Minibinder variants against YtxJ

A lone cysteine, set in a loop just ahead of a helix, marks this site on the bacillithiol system redox-active protein YtxJ from Bacteroidota. The binder is a helical miniprotein of 84 residues.

Target sequence: MSFFKNIFGSSENQNESNIKMDWEPLNHITQLDEIVTLSKEKPVAIFKHSTRCSISRMALKQFENEFDFPEKVTPYFLDLIAFRDISNNIASRFGVQHQSPQLILIKNGKAVYNTSHSDIDAVALKTKV

Starting binder sequence: SRVLEMIEYLLNLLKAIVEEAIRTGASEELIEELKRAYRQFTTAARESKNKERLARFMAKHLGKYVDRYGPVFEREYRKFLARQ

Predicted starting complex, target first:
Amino acid sequence: MSFFKNIFGSSENQNESNIKMDWEPLNHITQLDEIVTLSKEKPVAIFKHSTRCSISRMALKQFENEFDFPEKVTPYFLDLIAFRDISNNIASRFGVQHQSPQLILIKNGKAVYNTSHSDIDAVALKTKV
Amino acid sequence: SRVLEMIEYLLNLLKAIVEEAIRTGASEELIEELKRAYRQFTTAARESKNKERLARFMAKHLGKYVDRYGPVFEREYRKFLARQ
């Protein structure tokens, strides 16, 4: 079994940061209007997370570990299980197909980039802000 | 390409894990989690723009099943080697 643990990775010795990413919680529908306004001055990224999905948890941890540019984009966090109405409004308002997990970049009130699942990559996001 | 062959192998492995979980009477919660992962990775195999990143993501995710489903990992790895 250690052979496959070496190939597929081990759950041990992960360097977990004690410093949480400074997320803006997205928990009220009226914040979508605020995001449109804010995105005219500084890009906004929305991370839609499913708390019941192990793939979403892994994608979130990977993004948090790689995100190091808070001066270039304001990151918002959406628990899409708890706030399905907000998740649905994002899809209709910004014209993006819903995915879970999903990362959406808003500039000047418009979704200019979105990505999902394993394609969620903070390094790639950095090139677009 | 080698990356696409690796993704195919990882999908076959996950499918085999689903089948083994059903055969051995694993909890409904685990079986549904495994089925969901299979559907999501199948979609990602078609749609992902970075296949190398997808392959690493899939392998890392499957690692949590090595202790429970090690014989399935061995069997599917031998099938993969036989195709090389």

All structures here are computed, and whether a mutation helps or harms binding is likewise a prediction that no measurement has checked. Each mutant is compared with the parent sequence, meaning the best design up to that point.

1. Q40Y, in binder helix 2, leaves predicted affinity about the same. Neither the starting design nor the mutant can be placed reliably on the target, so there are no contacts to compare. The parent sequence keeps glutamine.

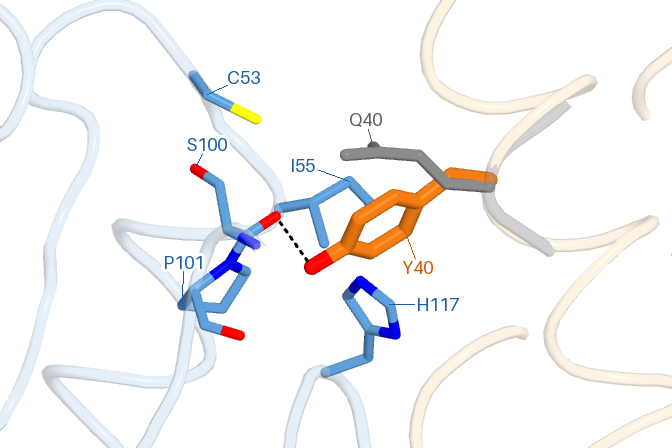
Q40Y near target C53, I55 and H117, with the old side chain gray, the new one orange and target residues blue. Dashes in these pictures mark polar contacts in a single prediction; a bond that most other predictions lack is treated as absent in the text.

2. E47Q removes a negative charge from helix 2, and the calculation shows no clear preference. The binding arrangement remains undefined, and the mutation is set aside.

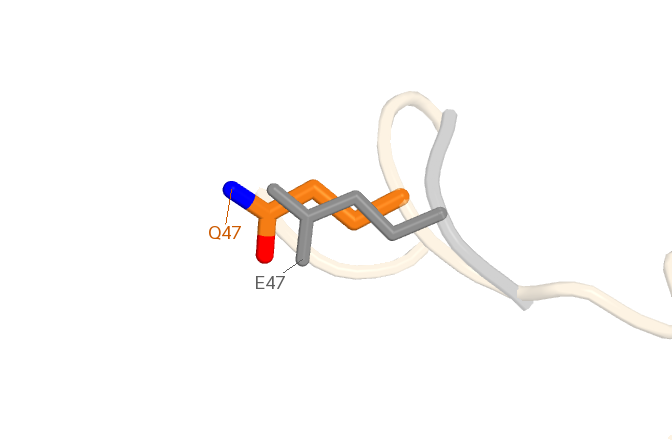
E47Q, with no target residue near enough to be drawn.

3. With A59G in helix 3, predicted affinity is essentially unchanged. The binder lacks a dependable docking position with or without this methyl group, and alanine stays.

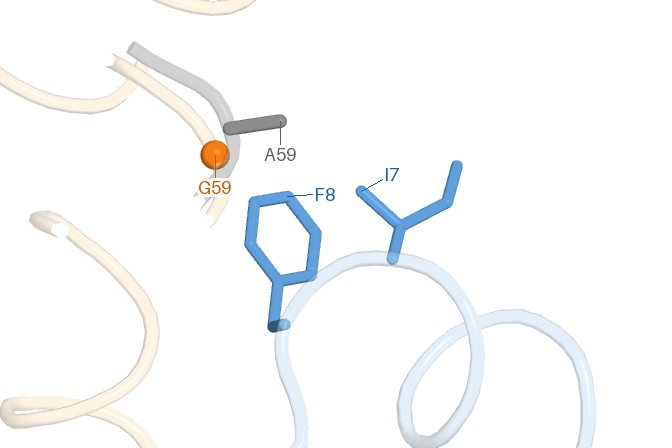
A59G beside target I7 and F8.

4. Q40I raises predicted affinity sharply. The binder now adopts a well-defined position, with I40 against target I55 and H117. Since neither glutamine nor tyrosine achieves this, the spot appears to suit a compact, branched hydrocarbon better than a polar amide or a large ring. This mutant becomes the parent sequence.

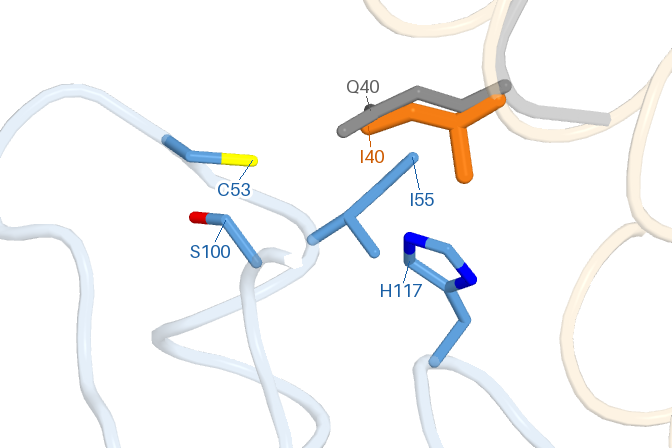
Q40I among target C53, I55, S100 and H117.

5. R36L in helix 2 and K49G in the following loop together make little difference to predicted affinity. Leucine keeps the contact with target C53 but gives up arginine's hydrogen bond to the target R52 backbone. Glycine preserves the bond to target D119, which comes from the binder's backbone and needs no side chain. Neither mutation is kept.

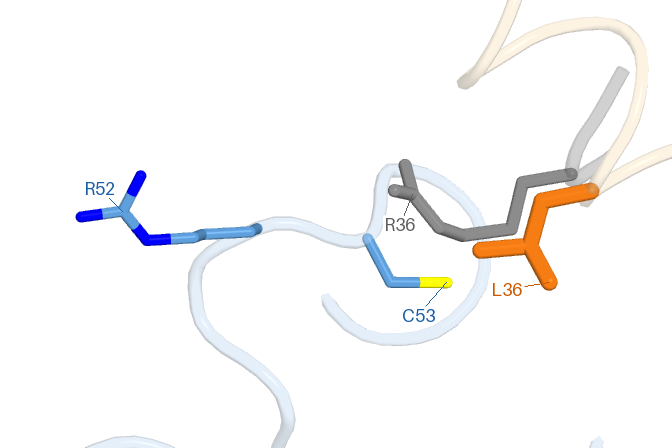
R36L next to target R52 and C53.

6. The mutant combining A44Q in helix 2 with K64M in helix 3 is expected to be a stronger binder. Where alanine has no lasting contact, Q44 reaches target H117 and hydrogen-bonds to target S118. M64, like the lysine, only grazes target S11 and S54, while binder H61 gains a hydrogen bond to that same S54. The amide's reach is a plausible explanation, but the mutations are not tested apart. Both are carried forward.

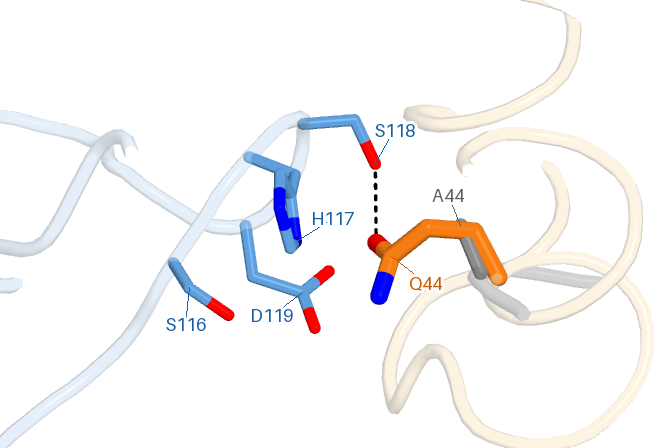
A44Q alongside target S116, H117, S118 and D119.

7. G63D, in helix 3, is neither favored nor disfavored by the calculation. Glycine only brushes target F8, G9 and S11, whereas aspartate hydrogen-bonds to target S2 and the backbone of F3 and F4. Hydrophobic contacts also change hands: binder Y9 and L10 gain target F4, for example, while L13 and F73 lose target F8. Gains and losses may cancel, and glycine is retained.

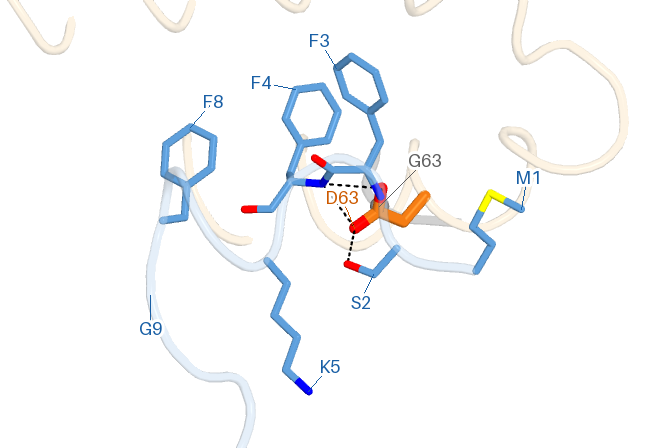
G63D with the target's N-terminal segment, including S2, F3, F4 and F8.

8. Predicted affinity falls steeply with F57V in helix 3. The phenylalanine spans target I55, M58, A59, Q62 and S118, bridging a helix and a loop, but valine reaches only M58 and S118. Binder K49 also loses its bond to target D119, and V66 its contact with target F4. Valine seems too small to fill the space, so F57 stays.

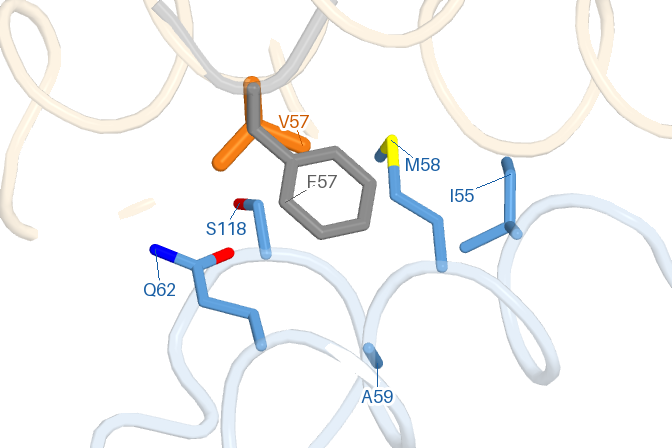
F57V facing target I55, M58, A59, Q62 and S118.

9. S48Q, in the loop between helices 2 and 3, is strongly disfavored by the calculation. Both side chains hydrogen-bond to target D119, although the neighboring backbone bond from binder K49 disappears. The longer glutamine may displace the loop, but the contacts alone do not explain so large a penalty. Serine is kept.

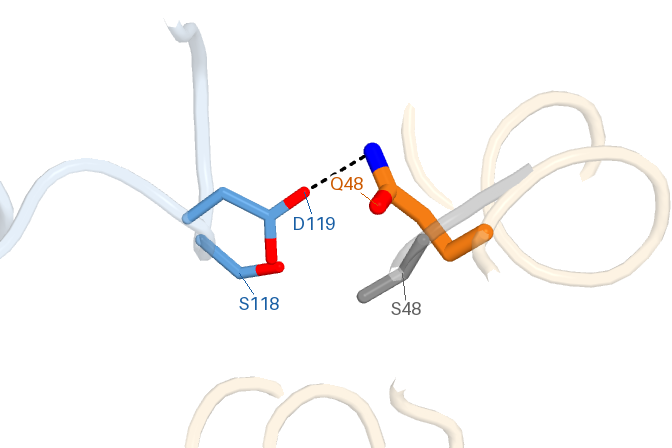
S48Q near target S118 and D119.

10. A59L and F73I, both in helix 3, leave predicted affinity roughly level. Leucine adds target I7 to alanine's contact with target F8, and isoleucine meets target F4 and F8 as the phenylalanine does. This hydrophobic patch appears to accept more than one nonpolar shape. The parent sequence is unchanged.

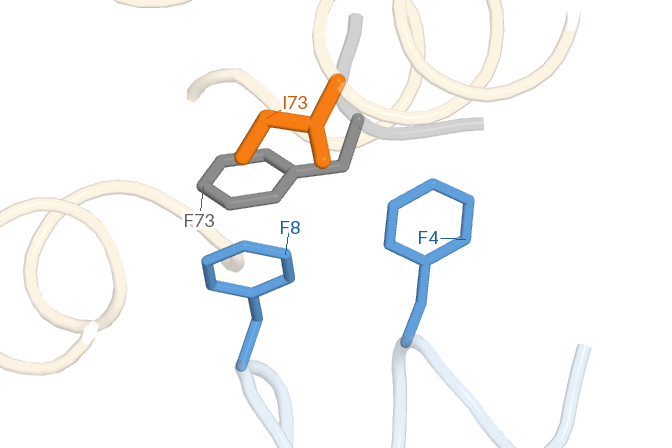
F73I with target F4 and F8.

11. L62D, in helix 3, is expected to give a much weaker binder. Leucine rests against target F8, and with aspartate the complex can no longer be modelled reliably. A likely reason is the cost of stripping water from a carboxylate to place it in nonpolar surroundings. The mutation is dropped.

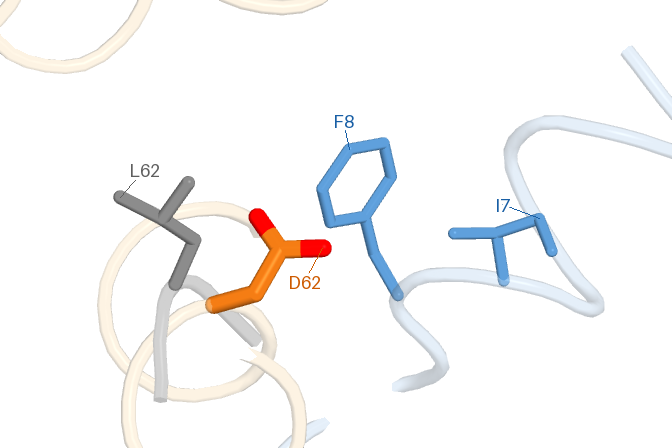
L62D overlaid on the parent sequence's complex, near target I7 and F8.

12. With K49P in the loop and L62Y in helix 3, predicted affinity increases. Proline has no backbone NH to donate, and it lies against target D119 instead of hydrogen-bonding to it, so that bond is evidently dispensable here. Tyrosine keeps the contact with target F8, while binder R36 loses target C53. A stiffer loop or ring-to-ring packing could be responsible, and the contacts do not say which. Both mutations enter the parent sequence.

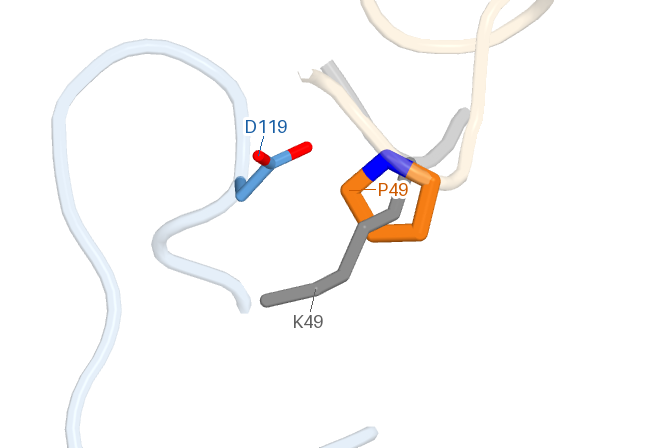
K49P beside target D119.

13. Pairing A59L with K60L in helix 3 decreases predicted affinity. Binder L59 still meets target F8. L60 keeps the contact with target M58 and the backbone hydrogen bond to target Q14, but no longer nestles against Q14 as lysine does. That polar neighbor may suit leucine poorly, though neither mutation can be blamed alone. Both are discarded.

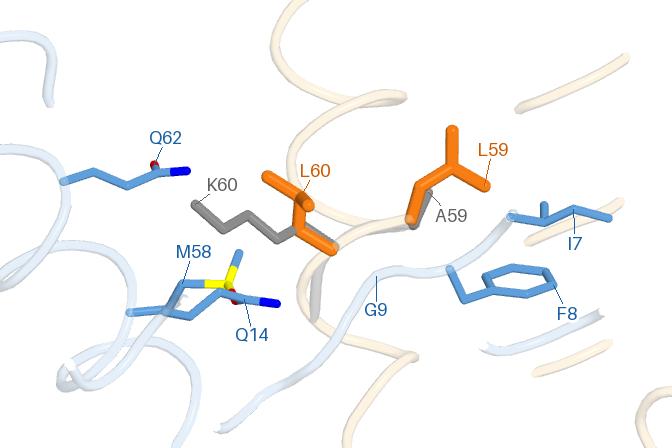
K60L and A59L near target I7, F8, Q14 and M58.

14. Predicted affinity holds about steady with E5A in helix 1 and H61F in helix 3. Binder position 5 has no persistent target contact in either form. F61 covers target S54, I55 and M58 as histidine does, but cannot hydrogen-bond to S54, and binder M64 also loses that serine. Ring packing may matter more here than the polar bond. Neither mutation is adopted.

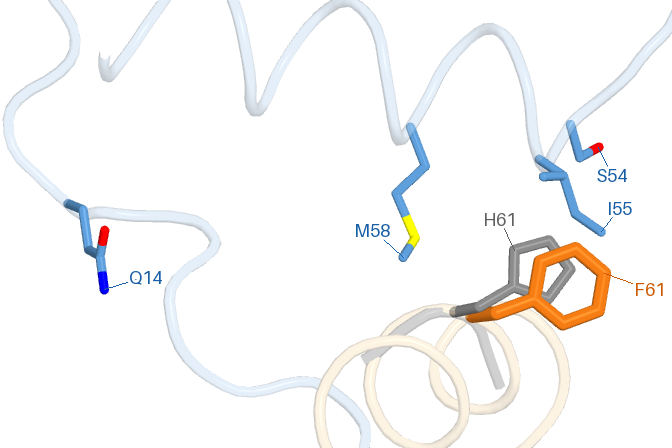
H61F with target Q14, S54, I55 and M58.

15. Q44M in helix 2 with Y77D in helix 3 is disfavored by the calculation. Methionine lies along target H117, S118 and D119 without glutamine's hydrogen bond. Aspartate still touches target F4, but trades tyrosine's packing against target F3 for hydrogen bonds to S2 and the F3 backbone. The binder shifts: helix 1 picks up target F3, while L10, L13 and Y62 leave target F8. The new contacts apparently fail to repay the losses, and the pair is dropped.

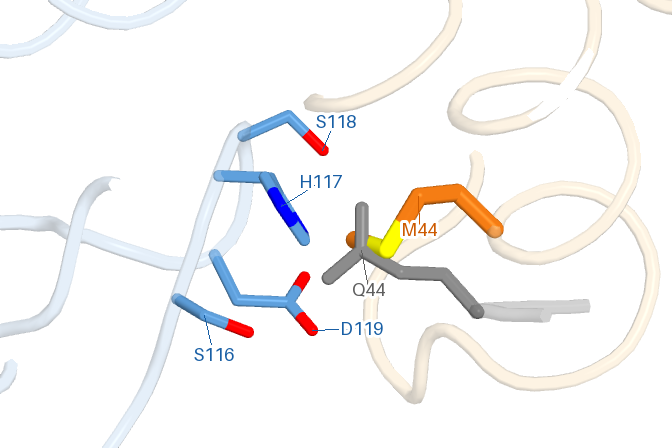
Q44M alongside target S116, H117, S118 and D119.

16. F57M and F73Y, both in helix 3, bring a large decrease in predicted affinity. Methionine retains target A59 and S118 but loses target I55, M58 and Q62, while Y73 preserves the contacts with target F4 and F8. The resemblance to F57V suggests a need for the broad ring at binder position 57, although F73Y may contribute. Both phenylalanines stay.

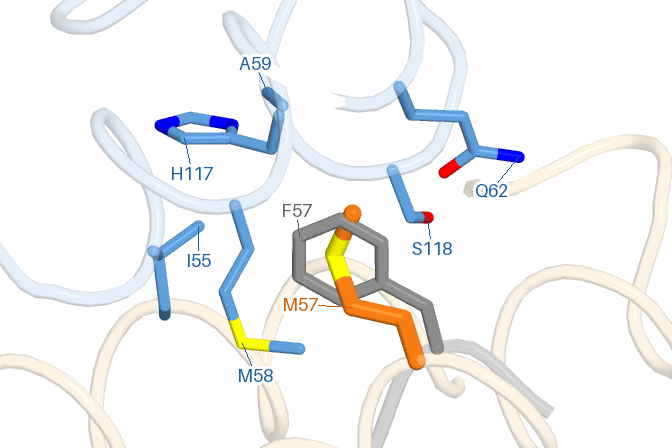
F57M facing target I55, M58, A59, Q62 and S118.

17. The mutant carrying I40Q in helix 2 and V66I in helix 3 is expected to be a far weaker binder. Glutamine touches target I55 but not H117, and binder E33 loses its bond to the target S54 backbone. I66 adds target M1 and F8 to valine's contacts with target F4 and K5. Given the effect of Q40I alone, its reversal is the likelier cause. The parent sequence stands.

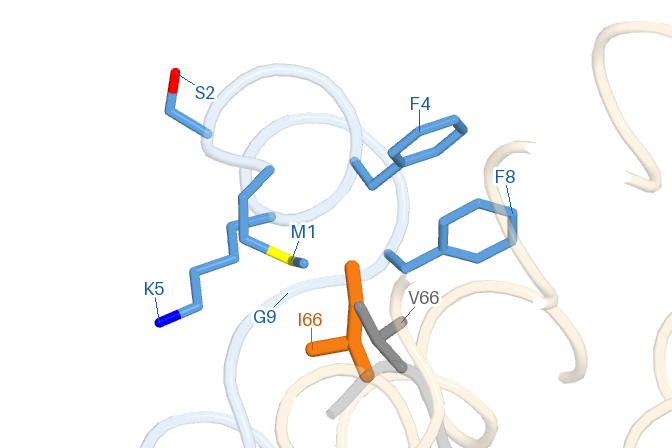
V66I near target M1, F4, K5 and F8.

18. When F41D in helix 2 accompanies V66M in helix 3, predicted affinity falls sharply. In the parent sequence F41 presses against target I55 and V66 against target F4 and K5, whereas the mutant has no trustworthy docked position. A charge in place of the ring plausibly disrupts the hydrophobic cluster around I55, but methionine's share is unknown. Neither is kept.

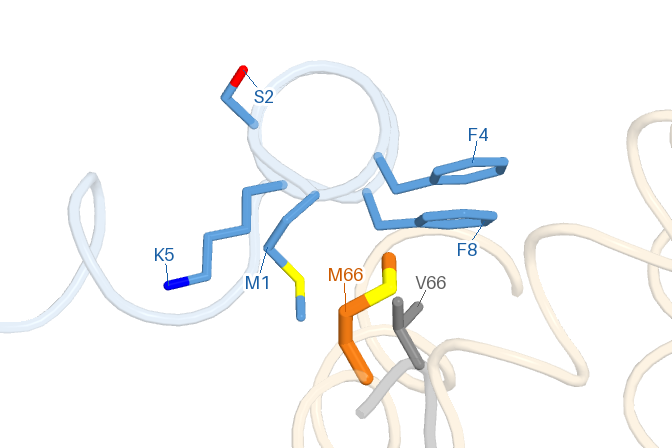
V66M near target M1, F4, K5 and F8.

19. Predicted affinity rises with E33D in helix 2. Aspartate keeps glutamate's hydrogen bonds to the side chain and backbone of target S54, but gives up the salt bridge to target R57. Binder R36 regains target C53, and A37 now meets target I55. The shorter side chain may let helix 2 sit closer, outweighing the lost ion pair. The mutation is carried forward.

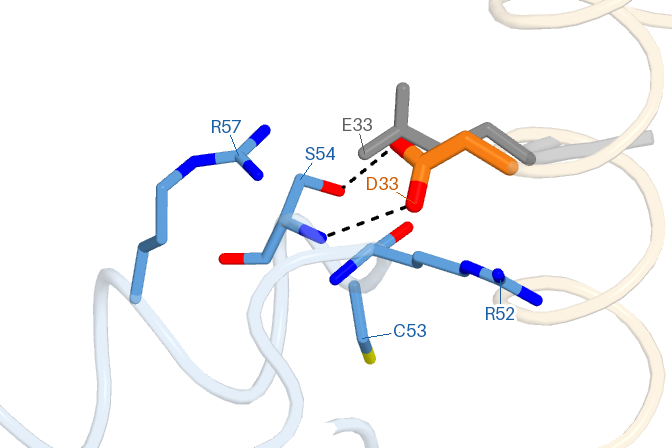
E33D with target R52, C53, S54 and R57.

The best design overall is mutant 19, which carries E33D, Q40I, A44Q, K49P, L62Y and K64M. Its interface is modelled with confidence, and it is expected to be a far stronger binder than the starting design.

Final binder sequence: SRVLEMIEYLLNLLKAIVEEAIRTGASEELIEDLKRAYRIFTTQARESPNKERLARFMAKHYGMYVDRYGPVFEREYRKFLARQ

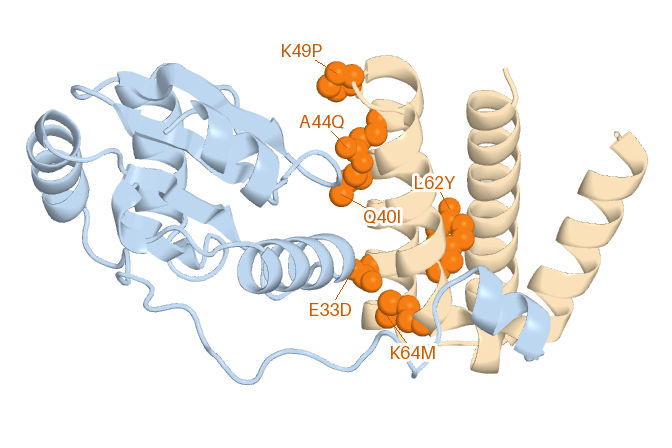
The whole final complex, with the target pale blue, the binder pale orange and side chains that differ from the start as orange spheres.

Above all, the predictions favor a binder that surrounds target I55 with nonpolar side chains. The clearest preferences are a compact isoleucine at binder position 40, which also meets target H117, and a phenylalanine at 57, which reaches from the target helix to S118. Binder A37, F41 and a ring at 61 complete the cluster. A second hydrophobic patch, target F4 and F8, is covered by helix 1 and by binder Y62, V66, F73 and Y77, and appears more tolerant of changes in shape.

Around these patches, the calculation favors polar groups of matching length: aspartate at binder position 33 for target S54, and serine at 48 for target D119. Glutamine at 44, bonded to target S118, and proline at 49 are also favored, each as part of a pair of mutations. The predictions argue against smaller or more flexible side chains at binder position 57, glutamine or tyrosine at 40, and glutamine at 48. They also disfavor aspartate at 62 and, on the evidence of double mutants, probably at 41 and 77.